The target was an antibiotic biosynthesis monooxygenase family protein from Aureivirga, possibly a single domain of it.

Target sequence: MKKTKDFTNCYAVIFVSERTDFDEEGYQKMAVEIENLVHKQNGFLGLDFGKDEKRITISYWETLEDIKNWKNNPRHQKAIADGKAKWYKNYSLRICKIEKSYDWELL

Starting minibinder: MIEVTEEEYDERLKNGQYFLVLSVEKDKNGKKVFKIVPLDPDAEDYDEETVKKLFEAFKKGEIEVPHIQ

Backbone model:
Amino acid sequence: MKKTKDFTNCYAVIFVSERTDFDEEGYQKMAVEIENLVHKQNGFLGLDFGKDEKRITISYWETLEDIKNWKNNPRHQKAIADGKAKWYKNYSLRICKIEKSYDWELL
Amino acid sequence: MIEVTEEEYDERLKNGQYFLVLSVEKDKNGKKVFKIVPLDPDAEDYDEETVKKLFEAFKKGEIEVPHIQ
């Protein structure tokens, strides 16, 4: 498999959240639908996900404008509103510029 | 699991299908190739046993679909 693009001077969106106990099935369906859609967004480069006590999603983007366009997507806006209304206790979102990037793999 | 081209991915999405995305890679020509698991029971490539295993893993918290905000 070919390696991904060098992310230097690209952007990361760090989304850290805690879930409520409400509507797990609806949340998972929303998450699937949003992931299906994000792969079609201009400038989307990929994501990393981790979970422990909190959920951490890091998405990678070519430009700040691409992030803005994704935020303005109507289906994404509905998911954001539903998240605030029922799925999240709290969250933070931080938009970062990647100053340096490299990958390493065990051979 | 099935592999689909970007064109087929778009067509399935337009038809209201949904699916778990396992990976997105590029082929030798630079075109995107999606590895997916269809989740719609009416899809031709739907595999009930695979989806049952995935659903049980979701219930147990063993896998998660990230929310990209």

Every structure and effect below came from computational prediction, and none was measured.

Val24Glu changed a binder strand residue that lay against the target's His39. The variant was predicted to bind far less tightly than the parent, the best design so far, and could not be placed reliably on the target. A charged carboxylate probably made a poor substitute for a small nonpolar contact.

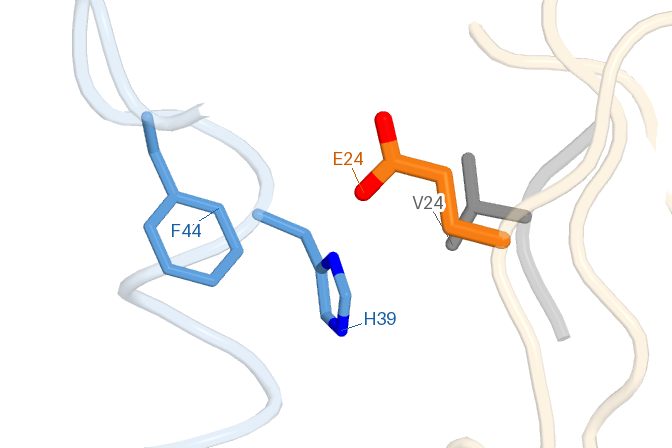
Val24Glu overlaid on the parent's pose near target His39 and Phe44, with the old side chain gray, the new one orange and target residues blue. Here and below, any dashes link polar atoms that lie close in one sampled model; the text counts only contacts that most of the models share.

Tyr9Leu, in the binder's first helix, replaced a ring that rested on target Asn36 and Lys40 and hydrogen-bonded to the Asn36 backbone. It fell far short of the parent in modelled binding, with no dependable pose. Leucine kept hydrophobic bulk, so the ring, its hydroxyl or both seemed to matter.

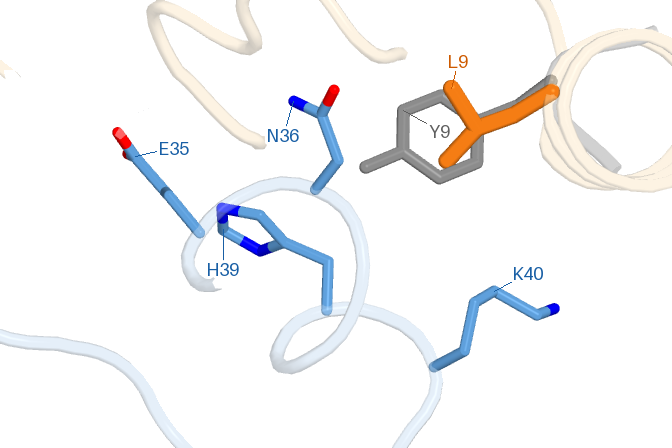
Tyr9Leu overlaid on the parent's pose beside target Glu35, Asn36, His39 and Lys40.

Leu39Glu altered a binder loop residue that touched target Val32. Per the model, it severely impaired recognition, leaving the binding mode uncertain. A charge beside a nonpolar valine may have been costly to shield from water.

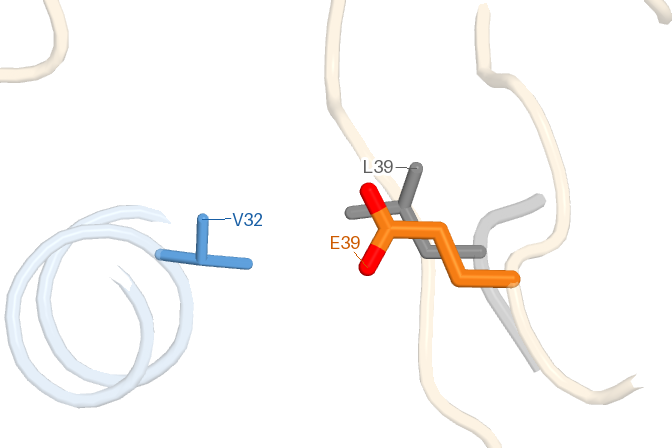
Leu39Glu overlaid on the parent's pose next to target Val32.

Glu64Ile, in the binder's C-terminal tail, removed a glutamate that contacted target Phe49 and formed salt bridges with Lys51 and Arg55. The modelled variant seemed no different as a binder. Ile64 still leaned on Phe49 and Lys51, and several contacts shifted elsewhere. Nonpolar packing may have offset the lost salt bridges.

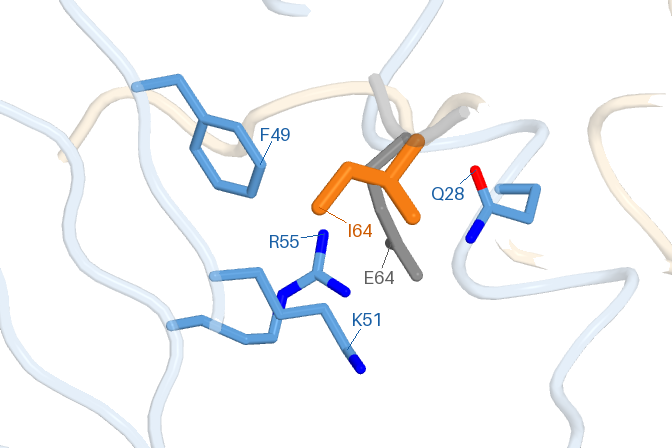
Glu64Ile with target Phe49, Lys51 and Arg55.

Asp10Thr replaced a first-helix residue that sat against target Lys40 and paired with its charge. Predicted affinity sank far below the parent's, and no trustworthy complex emerged. Threonine could not form the salt bridge, and its branched side chain may also have suited the helix poorly.

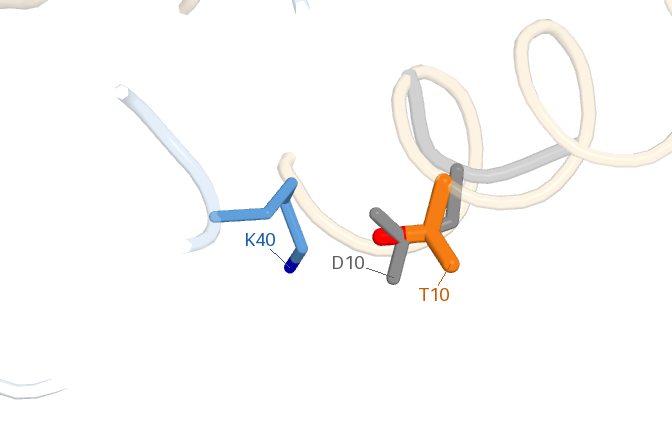
Asp10Thr overlaid on the parent's pose near target Lys40.

Phe19Tyr added a hydroxyl to a binder strand residue that packed against target Asn36 and hydrogen-bonded to it through the main chain. This variant was predicted to bind far less tightly, and its placement was unreliable. The site may have had little room for a polar tip on the ring.

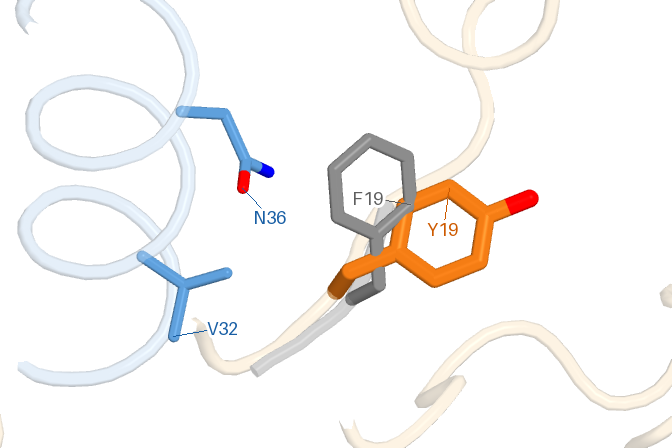
Phe19Tyr with target Val32 and Asn36.

Glu6Asp shortened another first-helix residue that formed a salt bridge with target Lys40. It outperformed the parent in modelled binding and was carried forward. The salt bridge survived, binder Tyr18 reached target Lys29, and binder His67 moved from Phe15 and Met30 to Tyr27. The shorter acid may have held Lys40 with less flexibility, though the contacts did not clearly explain the gain.

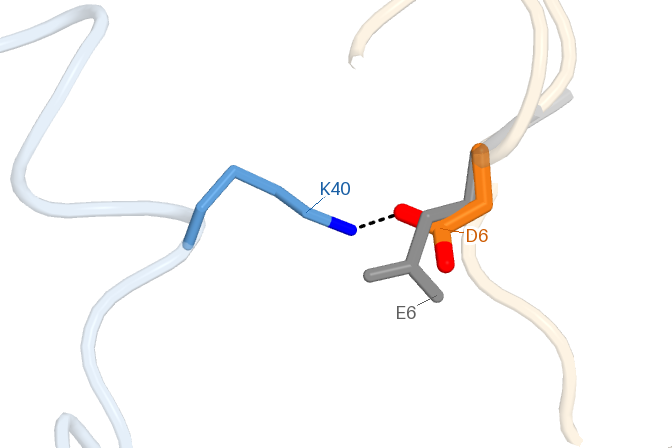
Glu6Asp with target Lys40.

Tyr9Asp put an acid in place of the binder tyrosine that contacted target Asn36 and Lys40. Per the model, recognition suffered severely, and no convincing pose was found. Despite the nearby lysine, aspartate fared as leucine had, suggesting that the position needed tyrosine's combination of reach, flat surface and hydrogen bonding.

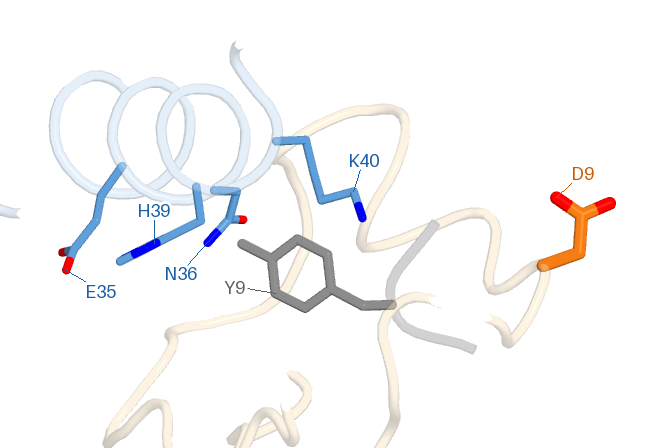
Tyr9Asp overlaid on the parent's pose beside target Glu35, Asn36, His39 and Lys40.

Pro66Leu changed a tail residue lying on the target's strand residues Leu47 and Phe49. In the model it appeared to be a weaker binder. Leu66 kept those contacts and added Glu35, but binder Ile68 lost Glu35 and binder Gln69 lost its hydrogen bond to target Tyr91. Proline's rigidity had probably helped position the rest of the tail.

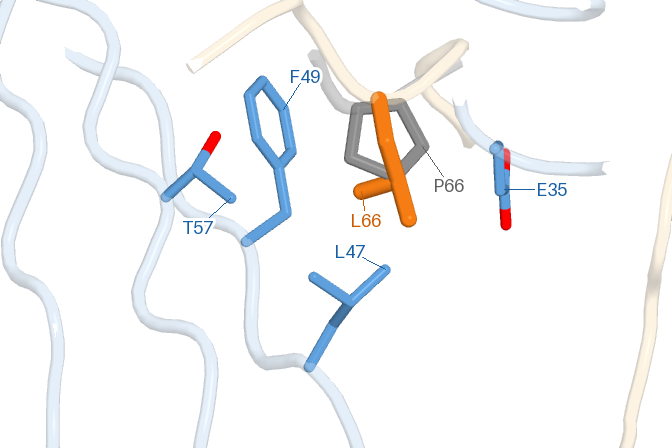
Pro66Leu with target Glu35, Leu47, Phe49 and Thr57.

His67Met replaced a tail residue that touched target Tyr27 and made a backbone hydrogen bond to Thr57. Predicted affinity rose far above the parent's, and the mutation was kept. Met67 retained both interactions and also nestled against Met30, Ala31, Ile34 and Trp87. Nearby, binder Val65 gained a backbone hydrogen bond to Gln28, and binder Gln69 traded its bond to Tyr91 for one to His76. A flexible, nonpolar side chain likely filled this hydrophobic pocket better than a polar imidazole.

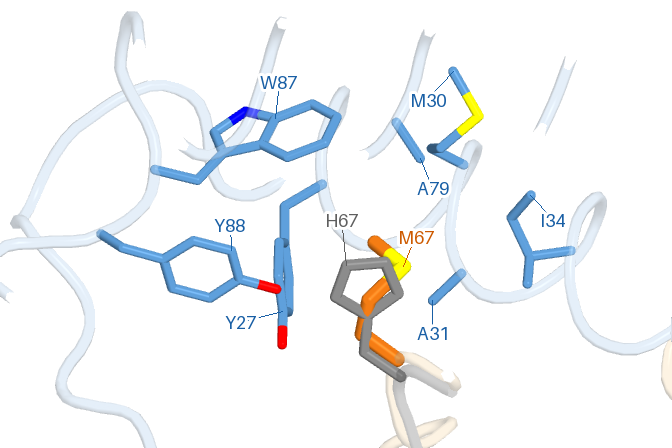
His67Met among target Tyr27, Met30, Ala31, Ile34 and Trp87.

Phe58Met, in the binder's second helix, changed a residue that only grazed target Gln28. The variant was predicted to bind about as tightly as the parent and was not retained. Met58 sat more fully against Gln28 while binder Val65 lost touch with Glu35, apparently an even exchange.

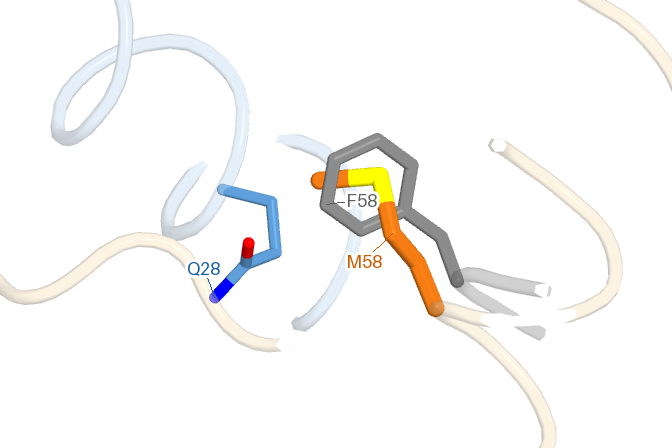
Phe58Met with target Gln28.

Gln17Tyr altered a binder loop residue that made only a glancing contact with target Asn36. It surpassed the parent in modelled binding and joined Glu6Asp and His67Met in the new parent. Tyr17 was just as peripheral, while binder Asp10 and Leu13 stopped packing against Lys40 and Asn36, respectively. The contacts did not account for the improvement.

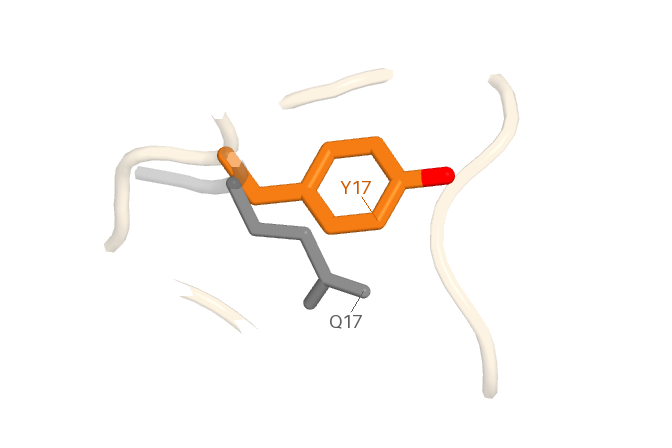
Gln17Tyr, with no target residue close enough to be drawn.

Ile68Val trimmed a tail residue that contacted target Glu35, Val38 and Leu47. Per the model, it probably left recognition intact, and the parent stood. Val68 touched only Val38, and binder Gln69 lost its backbone hydrogen bond to Trp70. A smaller branched hydrophobe was apparently sufficient.

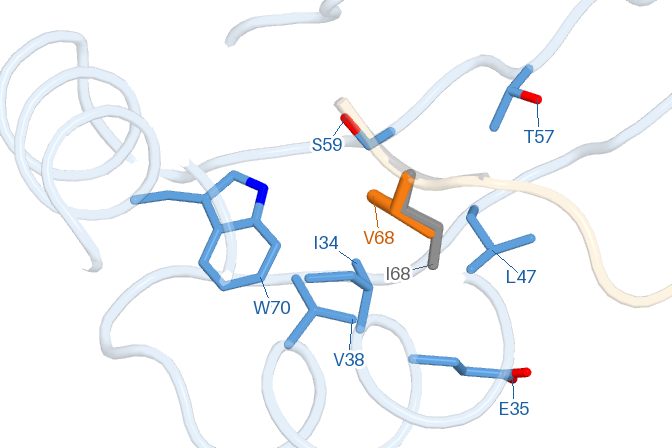
Ile68Val with target Glu35, Val38, Leu47 and Trp70.

Glu25Lys reversed the charge of a binder strand residue with no lasting target contact. The modelled variant seemed neither stronger nor weaker. Lys25 also stayed clear of the interface, which likely explained why the charge mattered so little.

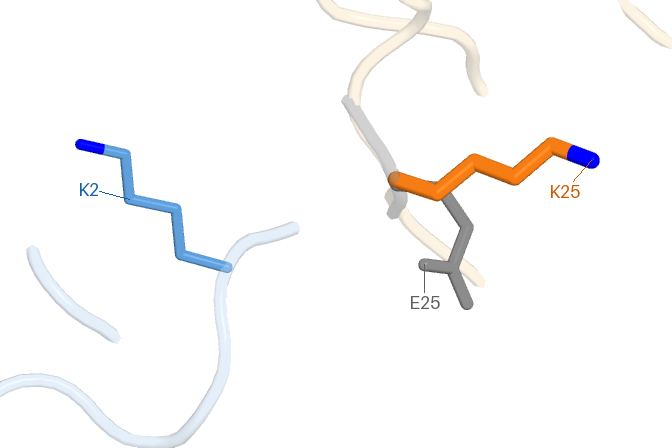
Glu25Lys with target Lys2.

Phe19Tyr was tried again in the current parent, where the binder's phenylalanine still packed against and hydrogen-bonded to target Asn36. Predicted affinity dropped below the parent's, though less steeply than before. Tyr19 kept the backbone bond but lost the packing. Binder Tyr18 left Lys29 and Val32 and hydrogen-bonded to Glu33, Phe58 left Gln28, and Leu13 regained Asn36. Both results suggested that the hydroxyl disturbed how this region sat on the target helix.

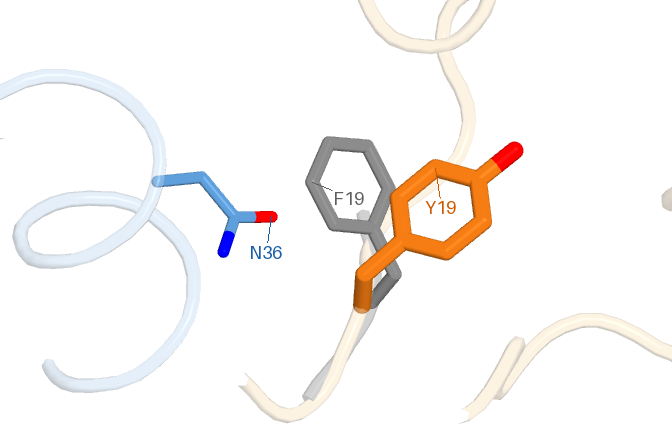
Phe19Tyr with target Asn36.

Phe34Tyr added a hydroxyl to a binder strand residue resting on target His39. The variant was predicted to bind about as tightly as the parent. Tyr34 merely brushed His39 and Lys40, so close packing by this ring was probably dispensable.

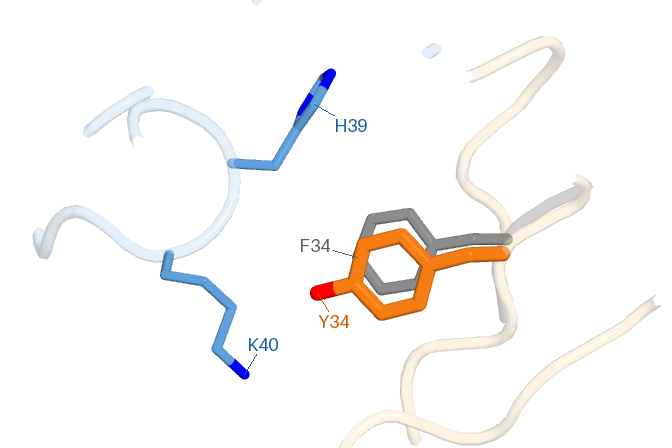
Phe34Tyr with target His39 and Lys40.

Gln69Ile changed the binder's C-terminal residue, which touched target Phe15, made backbone hydrogen bonds to Trp70 and His76, and also bonded to His76 through its side chain. It matched the parent in modelled binding. Ile69 lost the hydrogen bonds but lay against Phe15, His76 and Leu93, so nonpolar contact may have compensated.

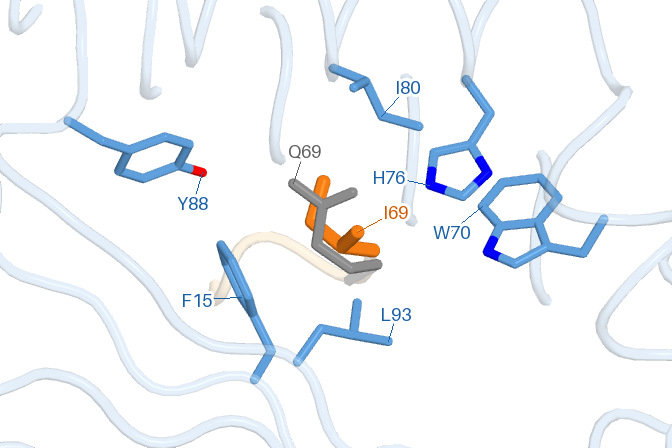
Gln69Ile with target Phe15, Trp70, His76 and Leu93.

Gln69Asn shortened the same glutamine, with its Phe15 contact and its bonds to Trp70 and His76. Per the model, recognition was probably unchanged. Asn69 kept Phe15 and the side-chain bond to His76 without the backbone bonds. As with isoleucine, those bonds seemed expendable.

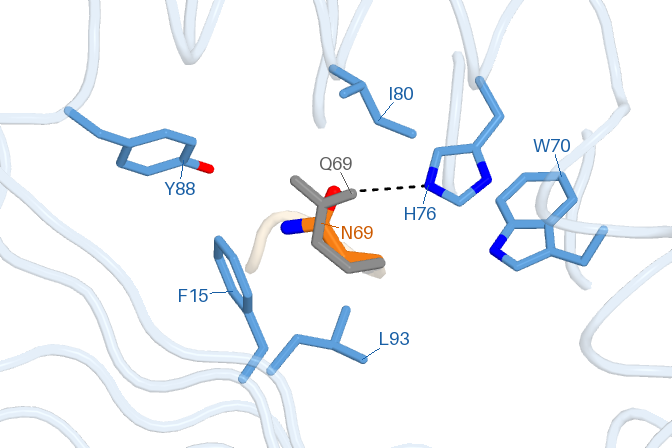
Gln69Asn with target Phe15, Trp70 and His76.

The best design was Glu6Asp/Gln17Tyr/His67Met, predicted to bind far better than the starting minibinder and modelled with a confident interface.

Final sequence: MIEVTDEEYDERLKNGYYFLVLSVEKDKNGKKVFKIVPLDPDAEDYDEETVKKLFEAFKKGEIEVPMIQ

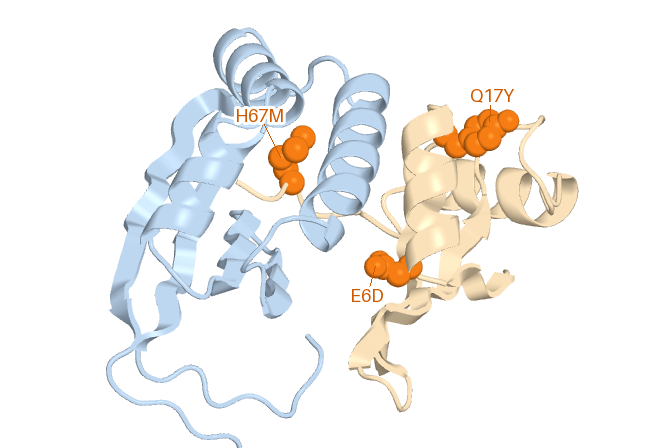
The whole final complex, with the target pale blue, the binder pale orange and the side chains that differ from the start as orange spheres.

The predictions favored a binder that gripped two regions of this target. On the helix bearing Asn36, His39 and Lys40, they favored acids at binder positions 6 and 10 to pair with Lys40, with aspartate preferred at 6. They also favored tyrosine at 9 and phenylalanine at 19 against Asn36, and a nonpolar valine at 24 against His39. In the region bound by the tail, the largest predicted gain came from methionine at 67, in the pocket of target Tyr27, Met30, Ala31, Ile34 and Trp87. Proline at 66 was preferred over leucine beside Phe49, and either isoleucine or valine served at 68 against Val38. Tyrosine at 17 helped for reasons that remained unclear.

Binder positions 25, 34, 58, 64 and 69 tolerated the substitutions tried, without predicted gain. The changes to avoid, on these predictions, were glutamate at 24 or 39, leucine or aspartate in place of Tyr9, threonine in place of Asp10, a hydroxyl on Phe19, and leucine in place of Pro66.